# Fitting a two-helix minibinder to a receptor serine/threonine kinase

The surface this binder covers is a stretch of helices, rich in hydrophobic side chains and bordered by loops with charged residues. It belongs to an animal receptor protein serine/threonine kinase, and the 64-residue binder lays two helices across it.

Target sequence: MAPEVLDNALDCRNFAAFKMADMYSFGLVLWEITRRCISDETGLSEEHQVPYFEMLPVDPSFEEVKEVVLTENRRPLVPSRWYKDKPLQTMAKLMTGCWVSHPAARLKALRVQKTLNKLKKAMEFTDKQHKLPRFSAKPRYSV

Starting binder: SKKKMIKELEKMFEKLQKEMEILMEKLEKAKNGSKRERIDTKLENIDVLLDIIEFIMKYQAVNN

Co-folded model of the target and the binder:
């Protein structure tokens, strides 16, 4: 739950405000994805955990969440090992940019997609691609 | 192990795919333009996350 939602400061008349709150949640999911990844240097990954597990009890109250996220302005910990691996480093930068406290300063989905495309080009020297089927109601923005 | 990591990422992919399916059903029923735009934004965000998972699985499969 984004800080401005916890603070009851979300302007429901403003569609851009909803998009900015959604990008905070996007950052949390990206953190969850990245925690499952093995780095090349260690062969280790972190155990699966929910965002904020180190700072909040199991089944935290609204006030406990509000204290950590809004009042203390804390975010999930980003392990230093992620910065030693190019793809993990990129994910760390993206999630950090998605969950900044000032909603208007958060990365937008188009920016995230462009950053991913640049990373793919830098790393795509393999002859294989793995694609899973999915639903799409509308085309994604092109670069 | 790499196989375990790929299985965990596939579980996340499937979870996000199921959320996308739920949102697609809501979009089909929504007639309010504002509600439709909010659902479309969530779908676009999930699509980017699925792209990221696919990229990571490919990268890990090659470089291990």

All structures and effects here come from comparing computed complexes, and none is measured. Each mutant is built from the best design so far, the current lead, and judged against it. Replaced residues always belong to the binder, and the partners they touch belong to the target.

## The flanks of the interface

The first mutant has glutamate in place of Leu9, which rests against target Arg36, and alanine in place of Tyr59, which lies on target Pro87 and Met123. My guess from the prediction is that the pair weakens binding greatly. The binder adopts a different pose, with Glu9 forming a salt bridge to Arg36 and Ala59 only grazing target Leu132. Lost hydrophobic surface probably outweighs the new charge pair, though either replacement could be responsible.

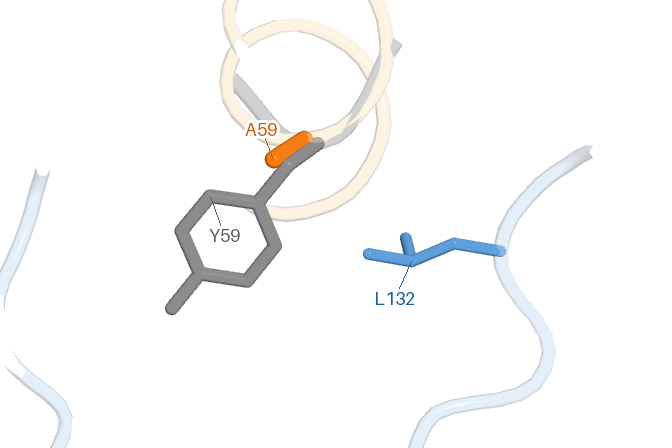
Alanine (orange) in place of Tyr59 (gray) near target Leu132 (blue), with the old binder laid onto the new pose. In every panel, a dashed line is a polar contact in that particular model; the text goes by what most predictions agree on, which may be fewer bonds.

Next comes methionine in place of Leu50, which leans on target Arg134. This mutant's predicted grip is about as tight as before. Met50 just brushes target Arg140, and binder Asp47 and Asp51 lose their salt bridges to Arg134. Those pairings seem dispensable here, so the current lead stays.

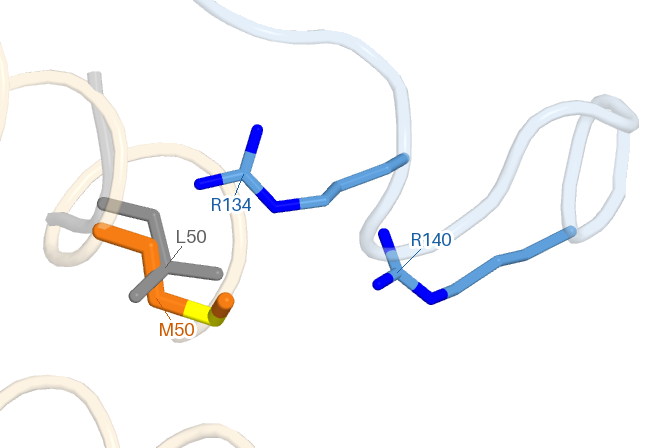
Methionine in place of Leu50, with target Arg134 and Arg140.

## Around target Arg36 and Ile38

Binder Met5 touches target Cys37 and Ile38. Bearing serine in place of Met5, the binder is predicted to bind more strongly, and this mutant becomes the current lead. Ser5 keeps the Ile38 contact and hydrogen-bonds to the backbone of target Arg36. Farther off, binder Phe55 gains target Met91, and binder Tyr59 gains target Asp85. A polar side chain likely suits this helix end, where backbone groups are available as partners.

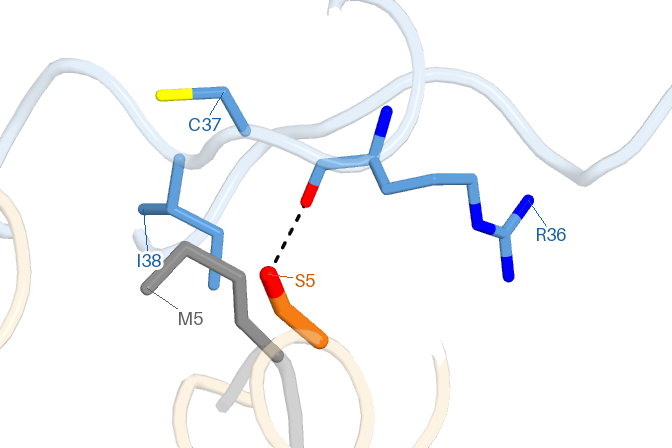
Serine in place of Met5, with target Arg36, Cys37 and Ile38.

Now take tyrosine in place of Glu8, which forms a salt bridge with target Arg36, and valine in place of Ile56, which touches target Cys37. If both are made, predicted binding is comparable, and neither is kept. Tyr8 stays against Arg36 and hydrogen-bonds to target His48, while Val56 still reaches Cys37. The new bond may offset the lost bridge, or both may matter little.

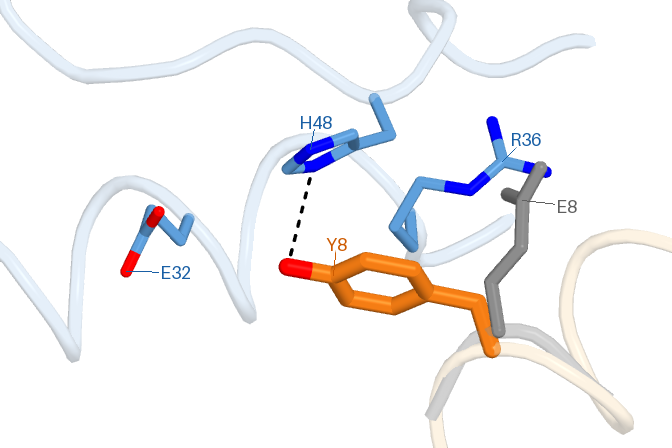
Tyrosine in place of Glu8, with target Glu32, Arg36 and His48.

Another mutant puts tryptophan in place of both Glu8, the Arg36 partner, and Gln60, which touches target Cys37 and Ile38 and hydrogen-bonds to the latter's backbone. With these, the modelled binder holds the target far less firmly. Trp8 spreads over target Glu32, Ile33, Arg36 and His48, and Trp60 adds Pro87 and Met123. However, binder Met12 loses Glu32 and Ile33, and binder Val48 loses target Val112. The bulky rings may be keeping the helices from seating properly.

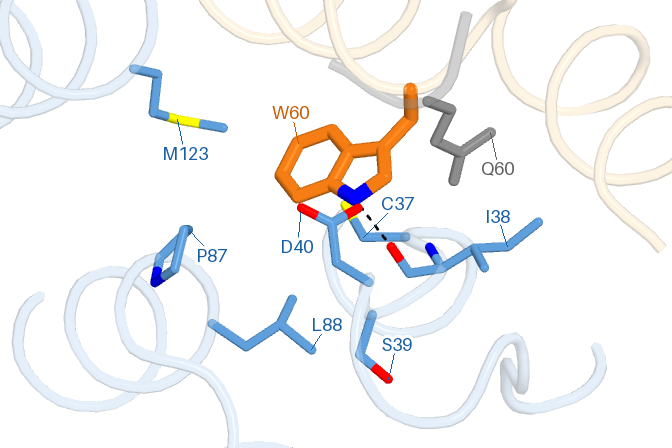
Tryptophan in place of Gln60, with target Cys37 through Asp40, Pro87, Leu88 and Met123.

Consider glutamate in place of Ser5, which bonds to the target's Arg36 backbone, plus phenylalanine in place of Met20, which has no steady partner in the current lead. Predicted affinity stays about level, so the lead is unchanged. Glu5 forms a salt bridge with Arg36 and a hydrogen bond with target Ser45, while Phe20 hardly reaches target Arg140. This fits the idea that position 5 accepts different polar groups.

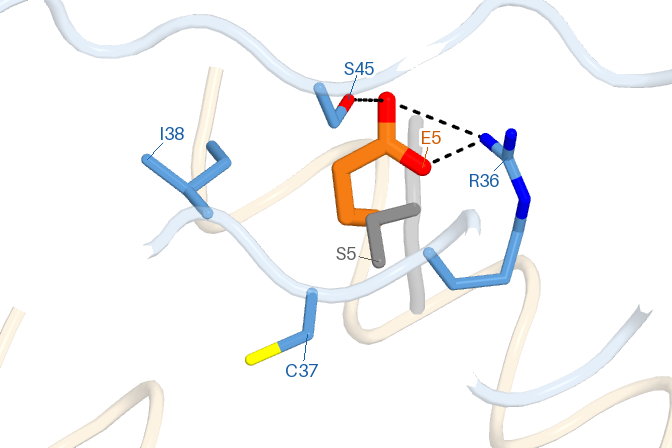
Glutamate in place of Ser5, with target Arg36, Cys37, Ile38 and Ser45.

Then there is alanine in place of Glu8, the salt-bridge partner of target Arg36, on its own. Going by the prediction, I expect this to leave binding essentially unchanged, and Glu8 stays. Ala8 still touches Arg36 but cannot pair with its charge. The bridge apparently contributes little, as is common where water competes for charged groups.

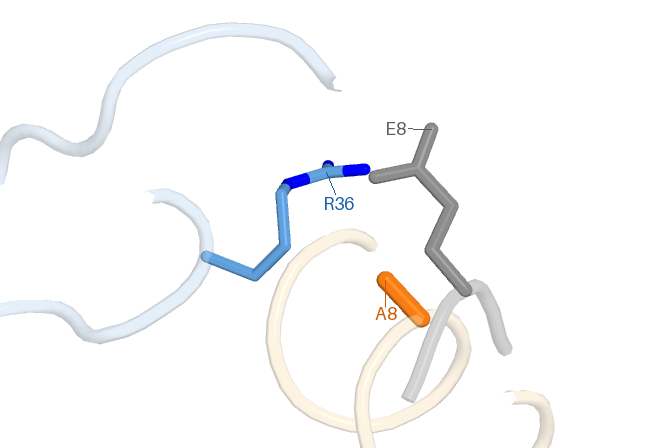
Alanine in place of Glu8, with target Arg36.

## The hydrophobic middle

The next mutant has tyrosine in place of Phe55, which sits among target Pro87, Met91, Leu116, Leu119, Lys120 and Met123. Its predicted grip is much looser than before. Tyr55 hydrogen-bonds to the Lys120 backbone but retains only Lys120 and Met123 as neighbors. The pose shifts, and binder Ile52 loses target Leu30 and Met91. The pocket probably has no comfortable place for a hydroxyl, so the ring moves and disturbs the packing nearby.

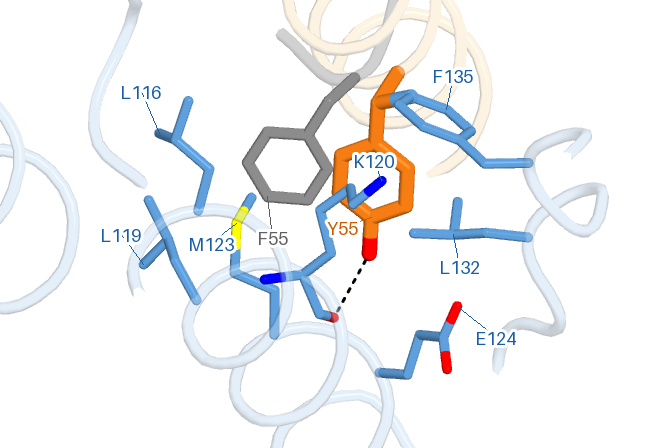
Tyrosine in place of Phe55, with target residues including Leu116, Leu119, Lys120 and Met123.

Binder Leu9 rests on target Arg36, and binder Leu49 on target Phe26 and Val29. Bearing methionine in place of Leu9 and valine in place of Leu49, the binder is predicted to bind much less strongly. Both keep their partners, and Met9 adds target Cys37, so the contacts do not readily explain the drop. The shorter valine may fill its site less well, but this pair cannot separate that from an effect at position 9.

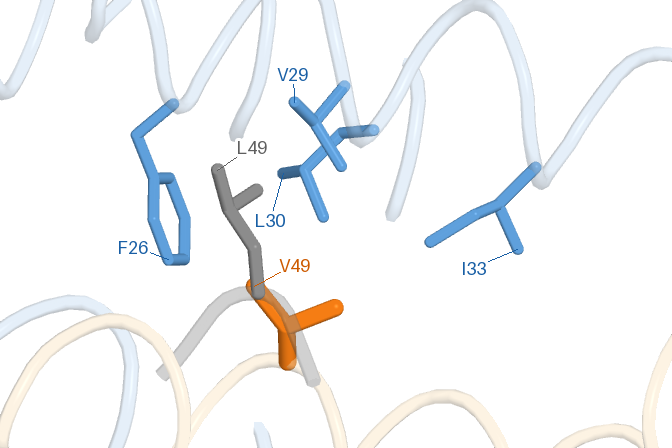
Valine in place of Leu49, with target Phe26, Val29, Leu30 and Ile33.

Now put phenylalanine in place of Glu8, beside target Arg36, and leucine in place of Phe55, in the pocket around target Met91 and Leu116. If both are made, predicted binding is poorer. Phe8 touches Arg36 and target His48, while Leu55 keeps Leu119, Lys120 and Met123 but loses Pro87, Met91 and Leu116. Since position 8 tolerates alanine, an underfilled pocket is the likelier cause.

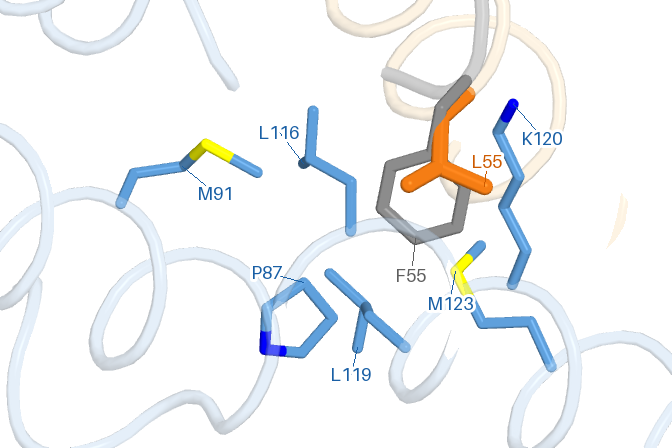
Leucine in place of Phe55, with target Pro87, Met91, Leu116, Leu119, Lys120 and Met123.

Leucine in place of the pocket residue Phe55 is also paired with glutamine in place of Asn64, which has no steady target contact. With these, the modelled binder holds the target far less firmly. The pose shifts, leaving Leu55 against target Leu119, Met123 and Phe135, and binder Tyr59 loses target Asp85. Gln64 finds no steady partner. Suspicion again falls on the missing ring, though the contacts leave it unclear why this pair fares worse than the previous one.

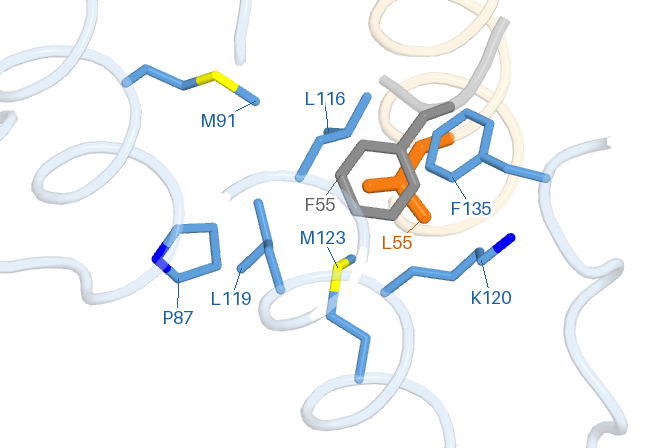
Leucine in place of Phe55, with target residues including Leu119, Met123 and Phe135.

Another mutant carries aspartate in place of Met12, which touches target Glu32 and Ile33, and serine in place of Ile52, which touches target Leu30, Met91 and Leu116. Predicted affinity falls sharply. The complex is too uncertain for new contacts to be read. Plausibly, both replacements strip away hydrophobic packing, and Asp12 could also repel Glu32.

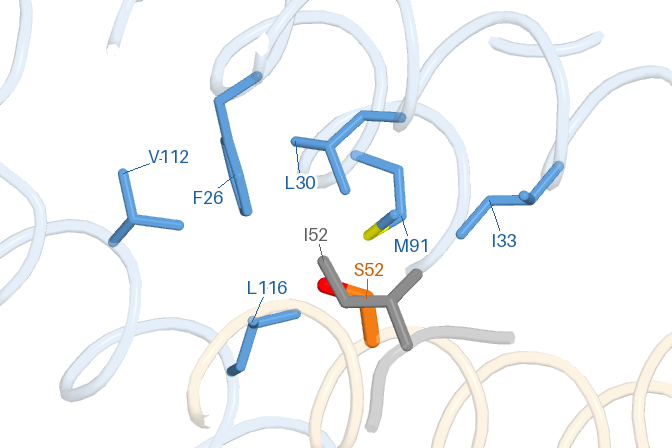
Serine in place of Ile52, with target Phe26, Leu30, Ile33, Met91, Val112 and Leu116.

## Along the second helix

Next are serine in place of Thr41, which touches target Lys19, and valine in place of Ile53, which touches target Ile33. My reading of the prediction is that the pair strengthens binding, making this mutant the current lead. Ser41 now meets target Phe15, and Val53 keeps Ile33. Each side chain is a carbon smaller, which may let the helix settle better, but the contacts show no clear cause and neither can be credited alone.

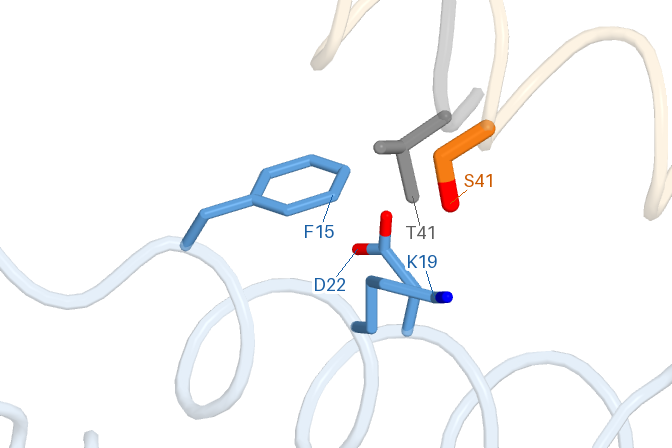
Serine in place of Thr41, with target Phe15, Lys19 and Asp22.

Take aspartate in place of Glu8, which in the current lead touches target Arg36 without a salt bridge, and threonine in place of Gln60, which touches target Ile38 and bonds to its backbone. The predicted grip is tighter than before, and both are carried forward. Asp8 forms a salt bridge with Arg36, Thr60 preserves the Ile38 interactions, and binder Ser5 gains hydrogen bonds to target Arg36 and Ser45. Given the alanine result at position 8, I would suspect a better local fit more than the bridge alone.

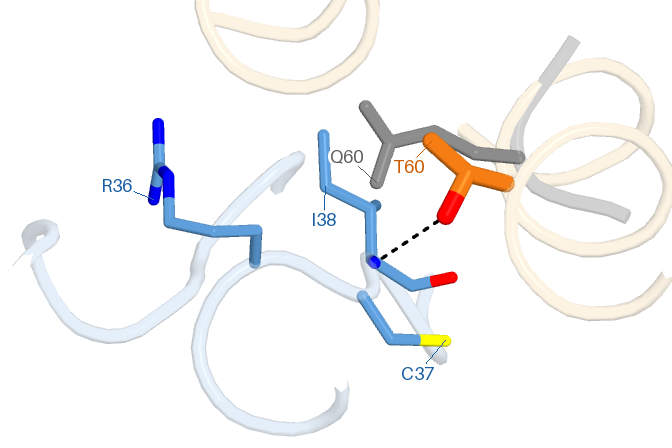
Threonine in place of Gln60, with target Arg36, Cys37 and Ile38.

Binder Leu50 leans on target Arg134, and binder Glu54 forms a salt bridge with it. Bearing serine in place of Leu50 and arginine in place of Glu54, the binder is predicted to bind less strongly. Neither new residue has a steady partner, the pose shifts, and binder Ser5 loses its newly gained bonds. Methionine is tolerated at position 50 despite losing Arg134, so charge repulsion from Arg54 is a reasonable suspect, though serine could contribute.

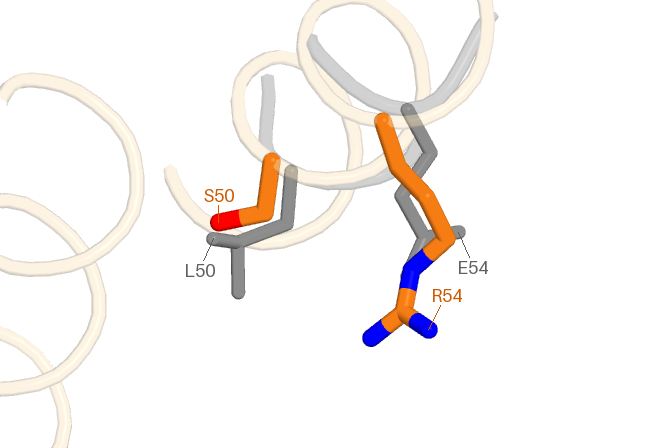
Arginine in place of Glu54 and serine in place of Leu50, with the old binder laid onto the new pose and no target residue close enough to draw.

Binder Lys58 touches target Phe125, bonds to the Thr126 backbone and forms a salt bridge with Asp127. If glutamate is put in place of Lys58, predicted binding is comparable, and the current lead stands. Glu58 hydrogen-bonds to target His130 instead, while binder Glu54 switches from target Arg134 to Arg140. This loop region seems to offer partners for either charge.

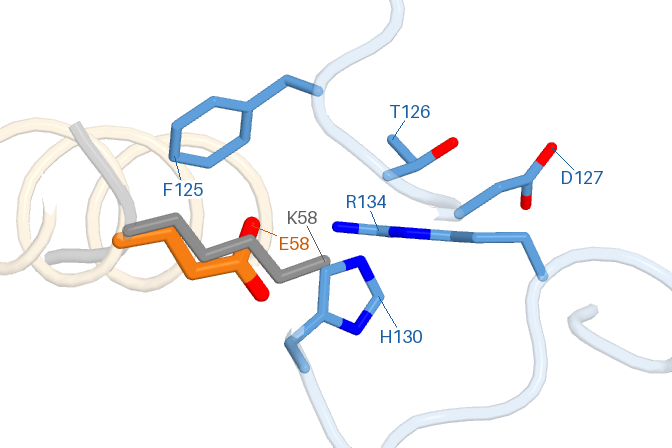
Glutamate in place of Lys58, with target Phe125, Thr126, Asp127, His130 and Arg134.

## The whole interface

The best design carries Ser5, Asp8, Ser41, Val53 and Thr60. It is predicted to bind far better than the starting binder, with a confidently modelled interface.

Final binder: SKKKSIKDLEKMFEKLQKEMEILMEKLEKAKNGSKRERIDSKLENIDVLLDIVEFIMKYTAVNN

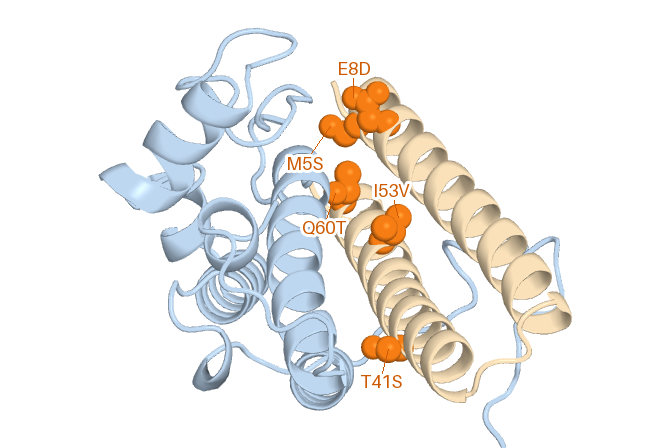
The final complex, with the target pale blue, the binder pale orange and side chains that differ from the start as orange spheres.

For this target, the predictions favor a hydrophobic center on the binder's second helix. The clearest case is Phe55, whose ring fills the pocket around target Met91, Leu116 and Met123. Binder Leu49, Ile52 and Tyr59, along with Leu9 and Met12 on the first helix, also look worth keeping, though they are tested only in pairs.

At the edges, the predictions favor modest side chains: serine at binder position 5, Asp8 with Thr60 near target Arg36 and Ile38, and Ser41 with Val53. Binder position 54 is probably best left acidic, facing the target's arginines, while the salt bridges from positions 8 and 58 appear optional. They disfavor tyrosine or leucine at 55, polar replacements of the hydrophobic anchors, tryptophans at both 8 and 60, and Arg54 combined with Ser50.